Target, a response regulator from Paraburkholderia: MPARPEQTAETLALGPVRLLLVDDNQDALMSLGILLELEGHSVTTASSGRDAIRLMTEARPEVAIIDVGMPDVDGFDVARAVRSDRHLDHVVLVALTGYAVESDKSRALAAGFDYHLTKPLSLERLQYILANRTGGKLGGLV

Starting design, a minibinder of 65 residues: GAERLARRFVKRNRDEFESEKEAERFYDKFIRLYPTLKLRIPEPLTDEELERMMEKLLEIMKRQR

This is the structural model for those sequences.
Amino acid sequence: MPARPEQTAETLALGPVRLLLVDDNQDALMSLGILLELEGHSVTTASSGRDAIRLMTEARPEVAIIDVGMPDVDGFDVARAVRSDRHLDHVVLVALTGYAVESDKSRALAAGFDYHLTKPLSLERLQYILANRTGGKLGGLV
Amino acid sequence: GAERLARRFVKRNRDEFESEKEAERFYDKFIRLYPTLKLRIPEPLTDEELERMMEKLLEIMKRQR
């Protein structure tokens, strides 16, 4: 009797996702980028908000993870730019904010982020967000 | 911890480096990146995860040659 290999999926198996990481800290970009590539994802990095906006079109990410505390063009500016462009409606925006900065959660939602994560980043929570992004726009906070 | 694992990785993979200077740059980059990763990712990384991270870093550095 042949066994069906797909019937015992208790794991949060996640296929490759096209990710954009946005952070002005180069070591943070490299470290997180390496880790996410090891999880099987395709990672593009941007070290400024301006580059992030450009790469939304050029790299066509499915999910962008954006540190909101960048100088000049900050992560909230990036989110607003993305949400003002109909061609980018599909991009899932994840805000990465400083620990214990409660007002950033409200600001992230207002700017059009779909999810909010605090530093330090929990890989488990990020993978959960990535796994549940399908089926259209995510309807609520996790 | 991380320093010992990185030195062991460089020693075990010496043939993967084109020069002693490249091996030193790899070690220094990994050690510099490790504290930044821990600030972003609070969960303890296992030795196996750290070794896979070092393999990826080496791959990236080879592409930049």

The site centered on the target helix running from D27 to L38. From the binder's second helix, R32 formed a salt bridge with target D27, L33 lay against D27 and M30, and L37 covered S31 and L35. In the following binder loop, I41 touched target L35, and E43 sat near the like-charged target E124. Binder M53, K56, L57 and I60, in the third helix, gathered around target I34.

The structures and outcomes described here were computed, not measured, so every effect on binding is at best a reasonable guess. Each design was made from, and compared with, the best one so far, called the template.

The first design combined R to Q at position 32, K to G at position 38 and E to S at position 43, and it scored below the template. The model could not place this binder reliably. Glutamine could not preserve the salt bridge to target D27, and glycine may have weakened the second helix, although K38 had made no lasting contact. Either might have outweighed removing the negative charge near target E124.

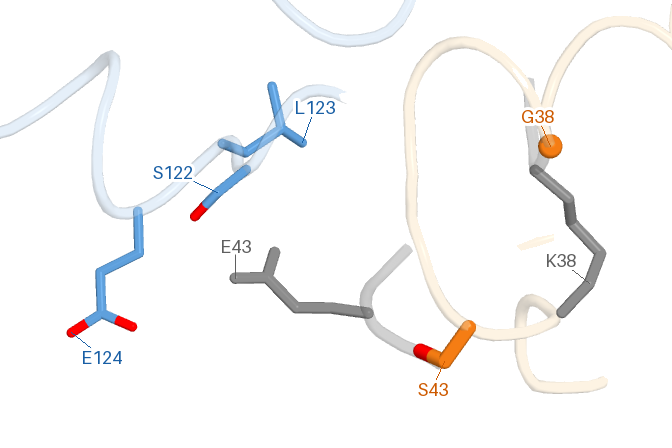
E to S at position 43 and K to G at position 38, shown with target S122, L123 and E124, with old side chains in gray, new ones in orange and target residues in blue. Dashes in these pictures mark polar contacts in a single prediction; some don't hold up in repeat predictions, and the text doesn't count them.

L to E at position 33 was predicted to be harmful. The leucine had rested on target D27 and M30, and with glutamate the binding mode became uncertain. A carboxylate probably suited neither the nonpolar methionine nor the acidic aspartate.

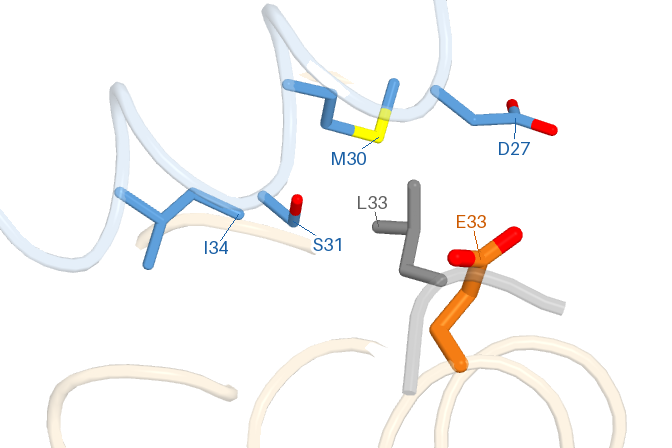
L to E at position 33, with target D27, M30, S31 and I34.

With L to F at position 39, the score stayed about level. Both side chains only grazed target P120, in a loop beside the site, so the ring apparently found little to grip. New contacts from binder K29 to target M30 and binder T36 to target S31 brought no net gain, and the leucine stayed.

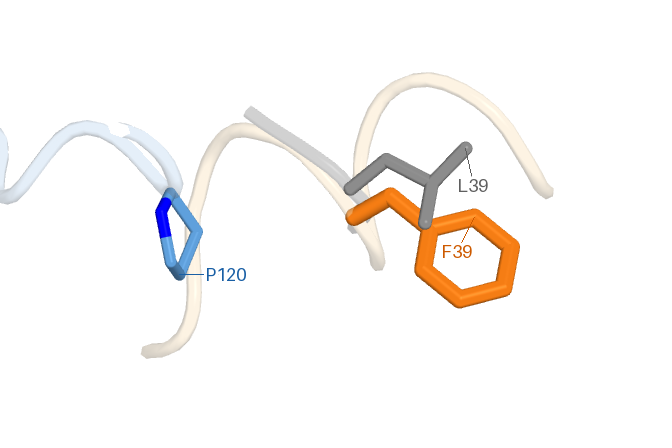
L to F at position 39, with target P120.

A design with I to D at position 41 underperformed in silico. The isoleucine had made a hydrophobic contact with target L35, whereas the aspartate variant had no dependable placement. The likely cost was bringing a charge up to a nonpolar surface.

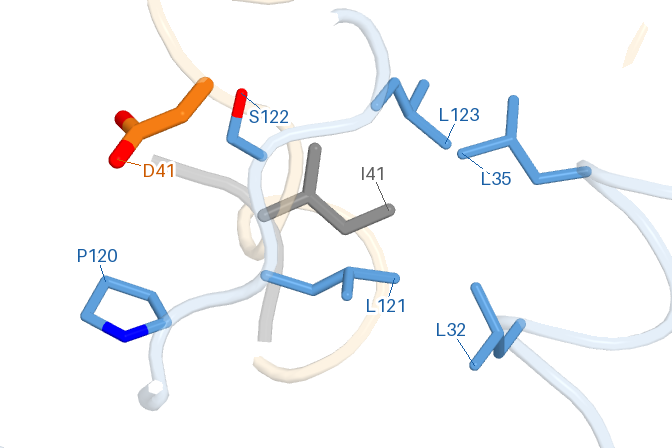
I to D at position 41, with the variant overlaid on the earlier pose, shown with target L32, L35 and P120 to L123.

P to T at position 42 improved the modelled interface greatly. The proline had made no consistent contact, but threonine settled against target P120 and S122, and its backbone hydrogen-bonded to that of L121. Binder E43 now lay along target S122 and L123 and hydrogen-bonded to the backbone of E124, while binder I41 left target L35 and binder K56 left target L38. Proline lacks an amide hydrogen and restricts the backbone, so removing it plausibly let the two loops pair. This design became the template.

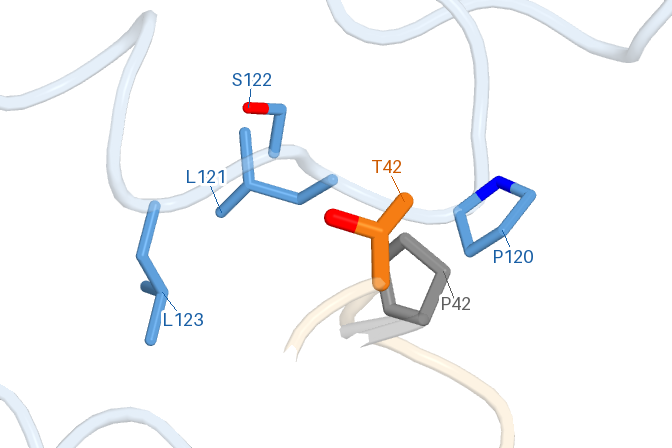
P to T at position 42, with target P120, L121, S122 and L123.

After L to G at position 33, the design scored far below the template. Leucine had spanned target D27, M30 and S31, while glycine offered only a backbone hydrogen bond to S31. Together with the glutamate result, this suggested that the position needed nonpolar bulk.

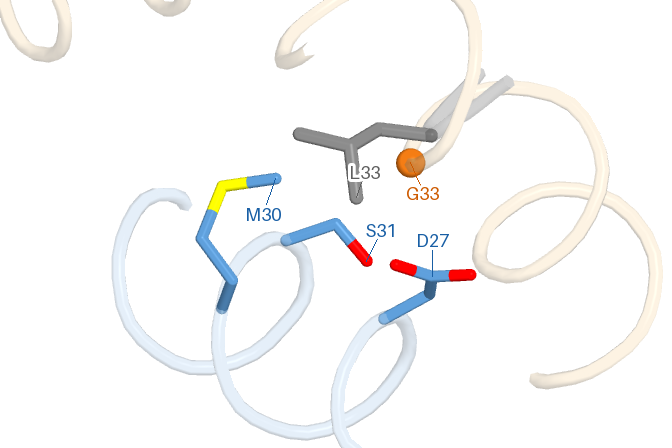
L to G at position 33, with target D27, M30 and S31.

The next design carried L to V at position 37, R to D at position 52 and M to L at position 53, and was much inferior by the score. Valine still reached target S31 but no longer L32 or L35. Leucine kept methionine's contact with target I34 and gave up S31 and L38, while aspartate, like arginine, touched L38. Some contacts formed elsewhere, but binder R32 and L33 lost their packing against target D27. Shorter side chains seemed to cover the target helix poorly, though no single mutation could be blamed.

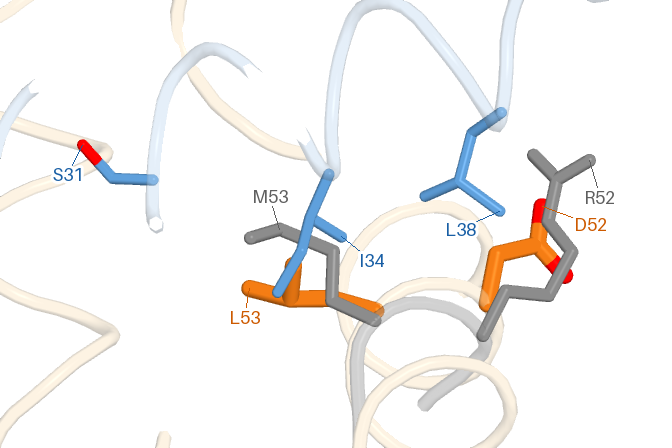
M to L at position 53 and R to D at position 52, with target S31, I34 and L38.

Combining L to V at position 39, I to M at position 41 and E to Q at position 43 made the modelled interface deteriorate sharply. The binder shifted, and valine lost even the faint contact with target P120. Methionine only brushed target L35 and L123, where isoleucine had sat firmly on L123. Glutamine kept none of the glutamate's contacts with target S122 to E124, and binder T42 came away from P120. The loop pairing had apparently loosened, through one mutation or several.

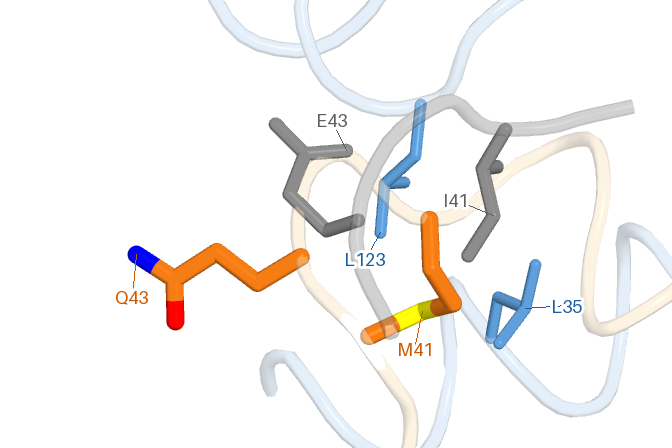
I to M at position 41 and E to Q at position 43, with the old binder overlaid on the new pose, shown with target L35 and L123.

R to L at position 40 was predicted to be helpful. Arginine had formed a salt bridge with target D23, touched A28 and made a backbone hydrogen bond to L121. Leucine gave up the salt bridge, kept the other interactions and added packing against target L32 and K119. Filling this partly nonpolar recess seemed to be worth more than the charge pair, even though binder E49 drew near the like-charged target E39 and binder L45 left target L35. The mutation was carried into the template.

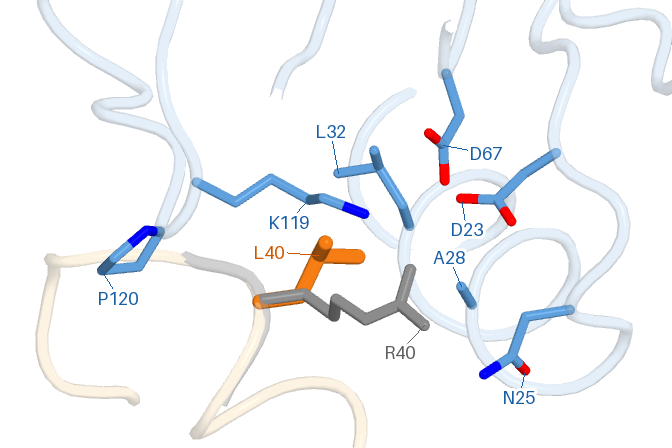
R to L at position 40, with target residues including D23, A28, L32 and K119.

A design with R to F at position 32, L to F at position 33 and T to S at position 42 underperformed badly in silico. F32 lost the salt bridge and hardly reached target D27. F33 kept the leucine's contacts and added target I34, and S42 retained both the contact with target P120 and the backbone bond to L121. The lost charge pair was the most visible cost, but a poor fit of either ring could also have contributed.

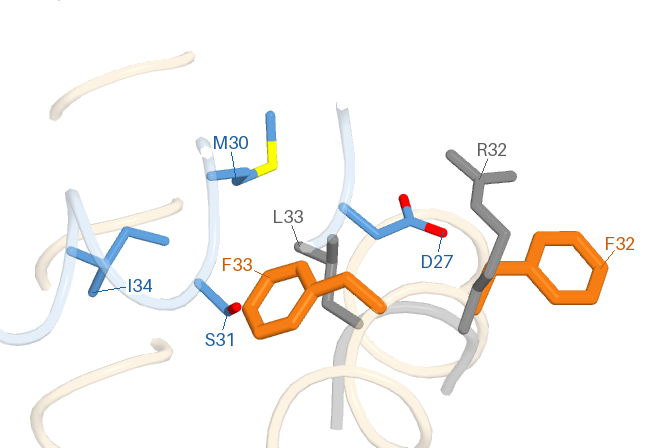
L to F at position 33 and R to F at position 32, with target D27, M30, S31 and I34.

R to L at position 32, on its own, scored below the template. Leucine still lay against target D27 but could not pair with its charge, and binder R52 lost a hydrogen bond to the backbone of target L38. Binder K29 gained only a packing contact with target M30, so the aspartate was probably left without a positive partner.

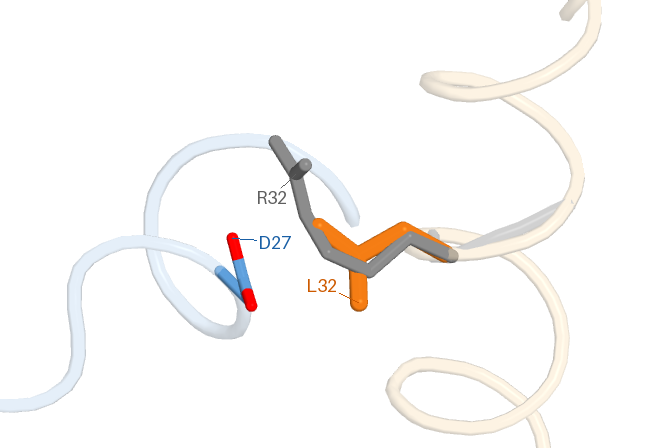
R to L at position 32, with the old binder overlaid on the new pose, shown with target D27.

In the third helix, R to I at position 52, L to I at position 57 and I to V at position 60 were together predicted to be very harmful. I52 touched target L38 without the arginine's hydrogen bond to its backbone. Positions 57 and 60 both left target I34, with I57 moving onto M30 and V60 only skimming it. Binder M53 also lost target L38. Thinner coverage of I34 and L38 was a plausible cause, although the mutations were not separated.

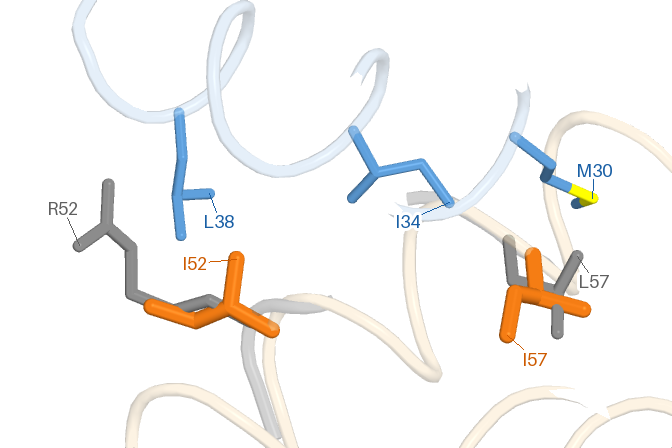
R to I at position 52 and L to I at position 57, with target M30, I34 and L38.

K to S at position 29 proved inferior by the score. The lysine had made only glancing contact with target M30, and serine made none that persisted, which hardly explained the result. Binder L33 did lose target S31, and serine's weaker preference for helices may have mattered.

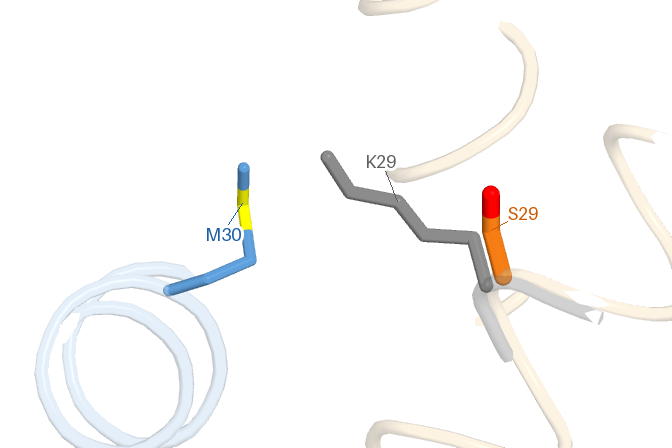
K to S at position 29, with target M30.

With P to E at position 35, L to G at position 39 and L to F at position 57, the design outperformed the template in silico. Position 35 stayed clear of the target, and position 39 remained at the fringe of target P120. Phenylalanine bridged target M30 and I34, where leucine had reached only I34. Binder L37 picked up a contact with target L32, and binder E49 was no longer close to target E39. The ring's coverage or a subtle adjustment of the second helix could have helped, and all three mutations entered the template.

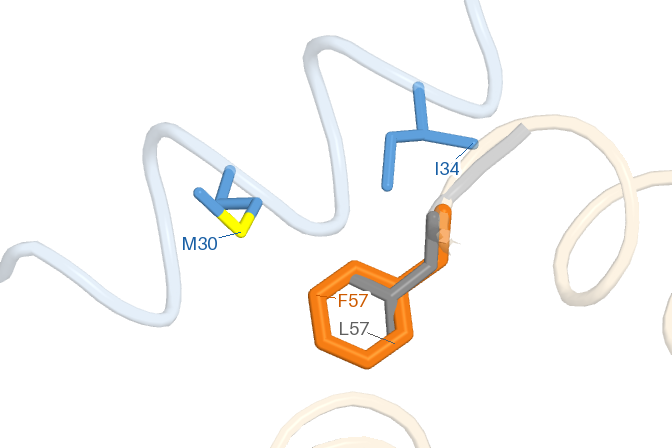
L to F at position 57, with target M30 and I34.

F to I at position 57 was predicted to be harmless, with no clear gain either. Isoleucine lost target M30 and scarcely met I34, but binder K29 and I60 closed onto M30 and binder L45 reached target L35. Neighbors apparently compensated, which argued against crediting the preceding gain to the ring alone. The template kept phenylalanine.

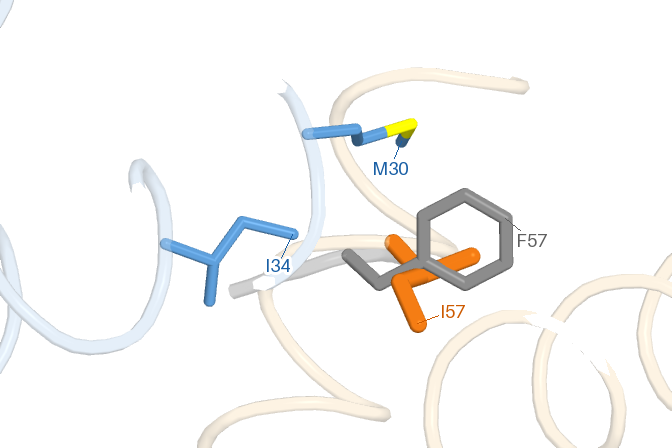
F to I at position 57, with target M30 and I34.

R to I at position 32 left the score essentially unchanged. Isoleucine stayed against target D27, and the salt bridge passed from the arginine to binder K29, about a helical turn away. That exchange probably covered the loss, and the mutation was not adopted.

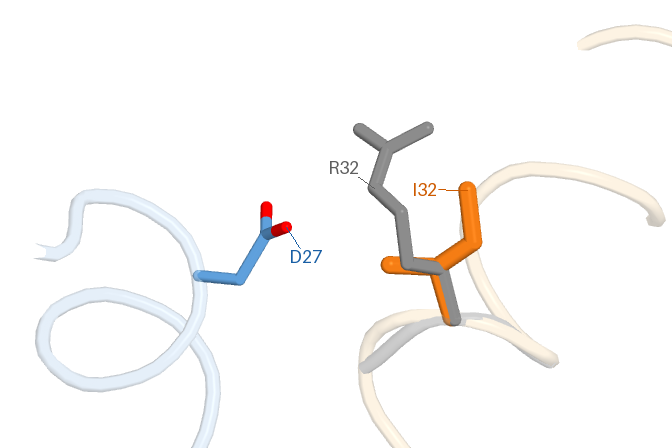
R to I at position 32, with target D27.

R to L at position 32, now made on the current template, scored about even with it. Leucine touched target D27 as before, but this time binder K29 supplied the salt bridge. The contrast with the earlier leucine design suggested that D27 needed a positive partner, which either position could provide. Arginine was retained.

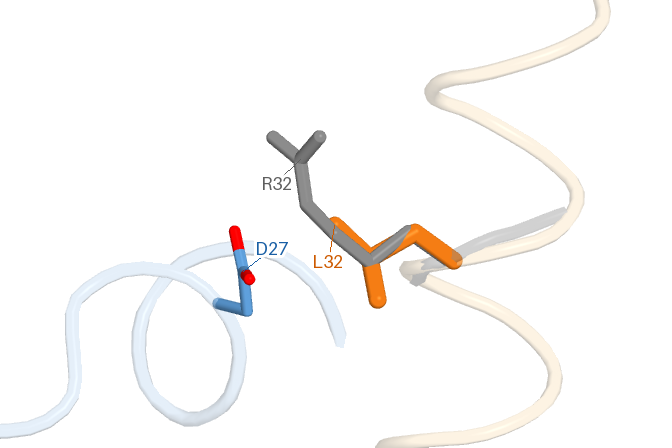
R to L at position 32, with target D27.

The modelled interface deteriorated with L to F at position 40, E to L at position 43 and F to V at position 57. F40 kept target A28, K119 and the backbone bond to L121, but traded L32 for D23 and L96. L43 lost the glutamate's hold on target S122 to E124, and V57 made only marginal contact with M30 and I34. Binder K56 also lost its salt bridge to target E37. Since isoleucine had been tolerated at position 57, the other two mutations were the likelier causes, though neither was tested alone.

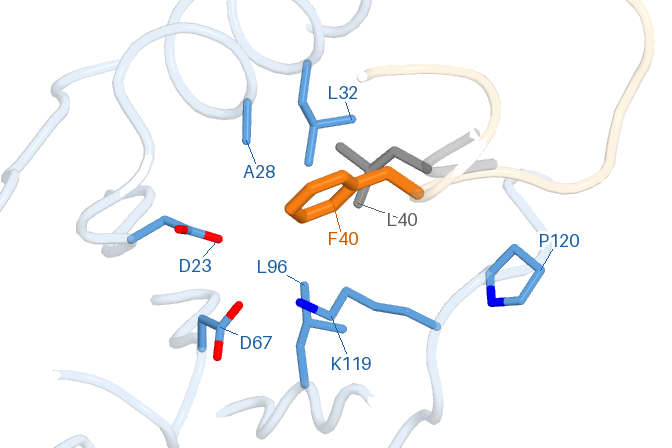
L to F at position 40, with target residues including D23, A28, L32, L96 and K119.

The best design overall carried P to E at position 35, L to G at position 39, R to L at position 40, P to T at position 42 and L to F at position 57. It scored far above the start, and its interface was predicted with confidence.

Final design: GAERLARRFVKRNRDEFESEKEAERFYDKFIRLYETLKGLITEPLTDEELERMMEKFLEIMKRQR

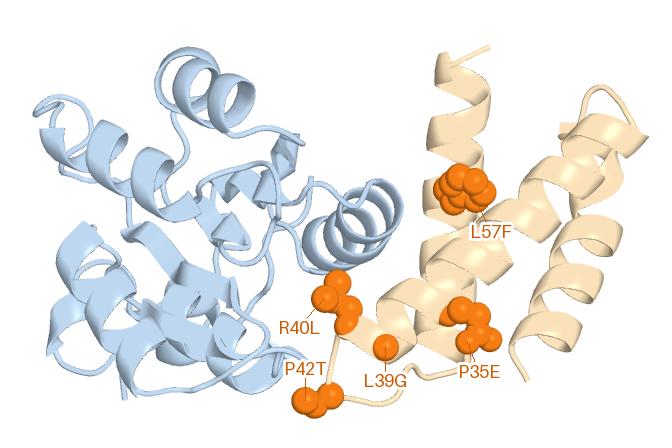
The whole final complex, with the target in pale blue, the binder in pale orange and the side chains that differ from the start as orange spheres.

The predictions favored a binder that covered the target helix with nonpolar side chains while pairing with the neighboring loop. Binder positions 40 and 42 made backbone hydrogen bonds to target L121, with threonine much preferred to proline at 42, and leucine preferred to arginine at 40, against target A28, L32 and K119. Isoleucine at 41 sat on target L123, and glutamate at 43 bonded to the target backbone at L123 and E124, although replacements at 43 were only tried in combinations.

Along the target helix, the favored designs had leucines at binder positions 33 and 37, and M53, I60 and a sizeable hydrophobic residue at 57 around target I34. They placed positive side chains at the edges, with R32 or K29 for target D27, K56 for target E37 and R52 for the backbone of target L38. Position 39 took side chains of very different sizes. The predictions argued against acidic residues at 33 or 41, glycine at 33, serine at 29, shortening several helix-covering side chains at once, and leaving target D27 without a countercharge.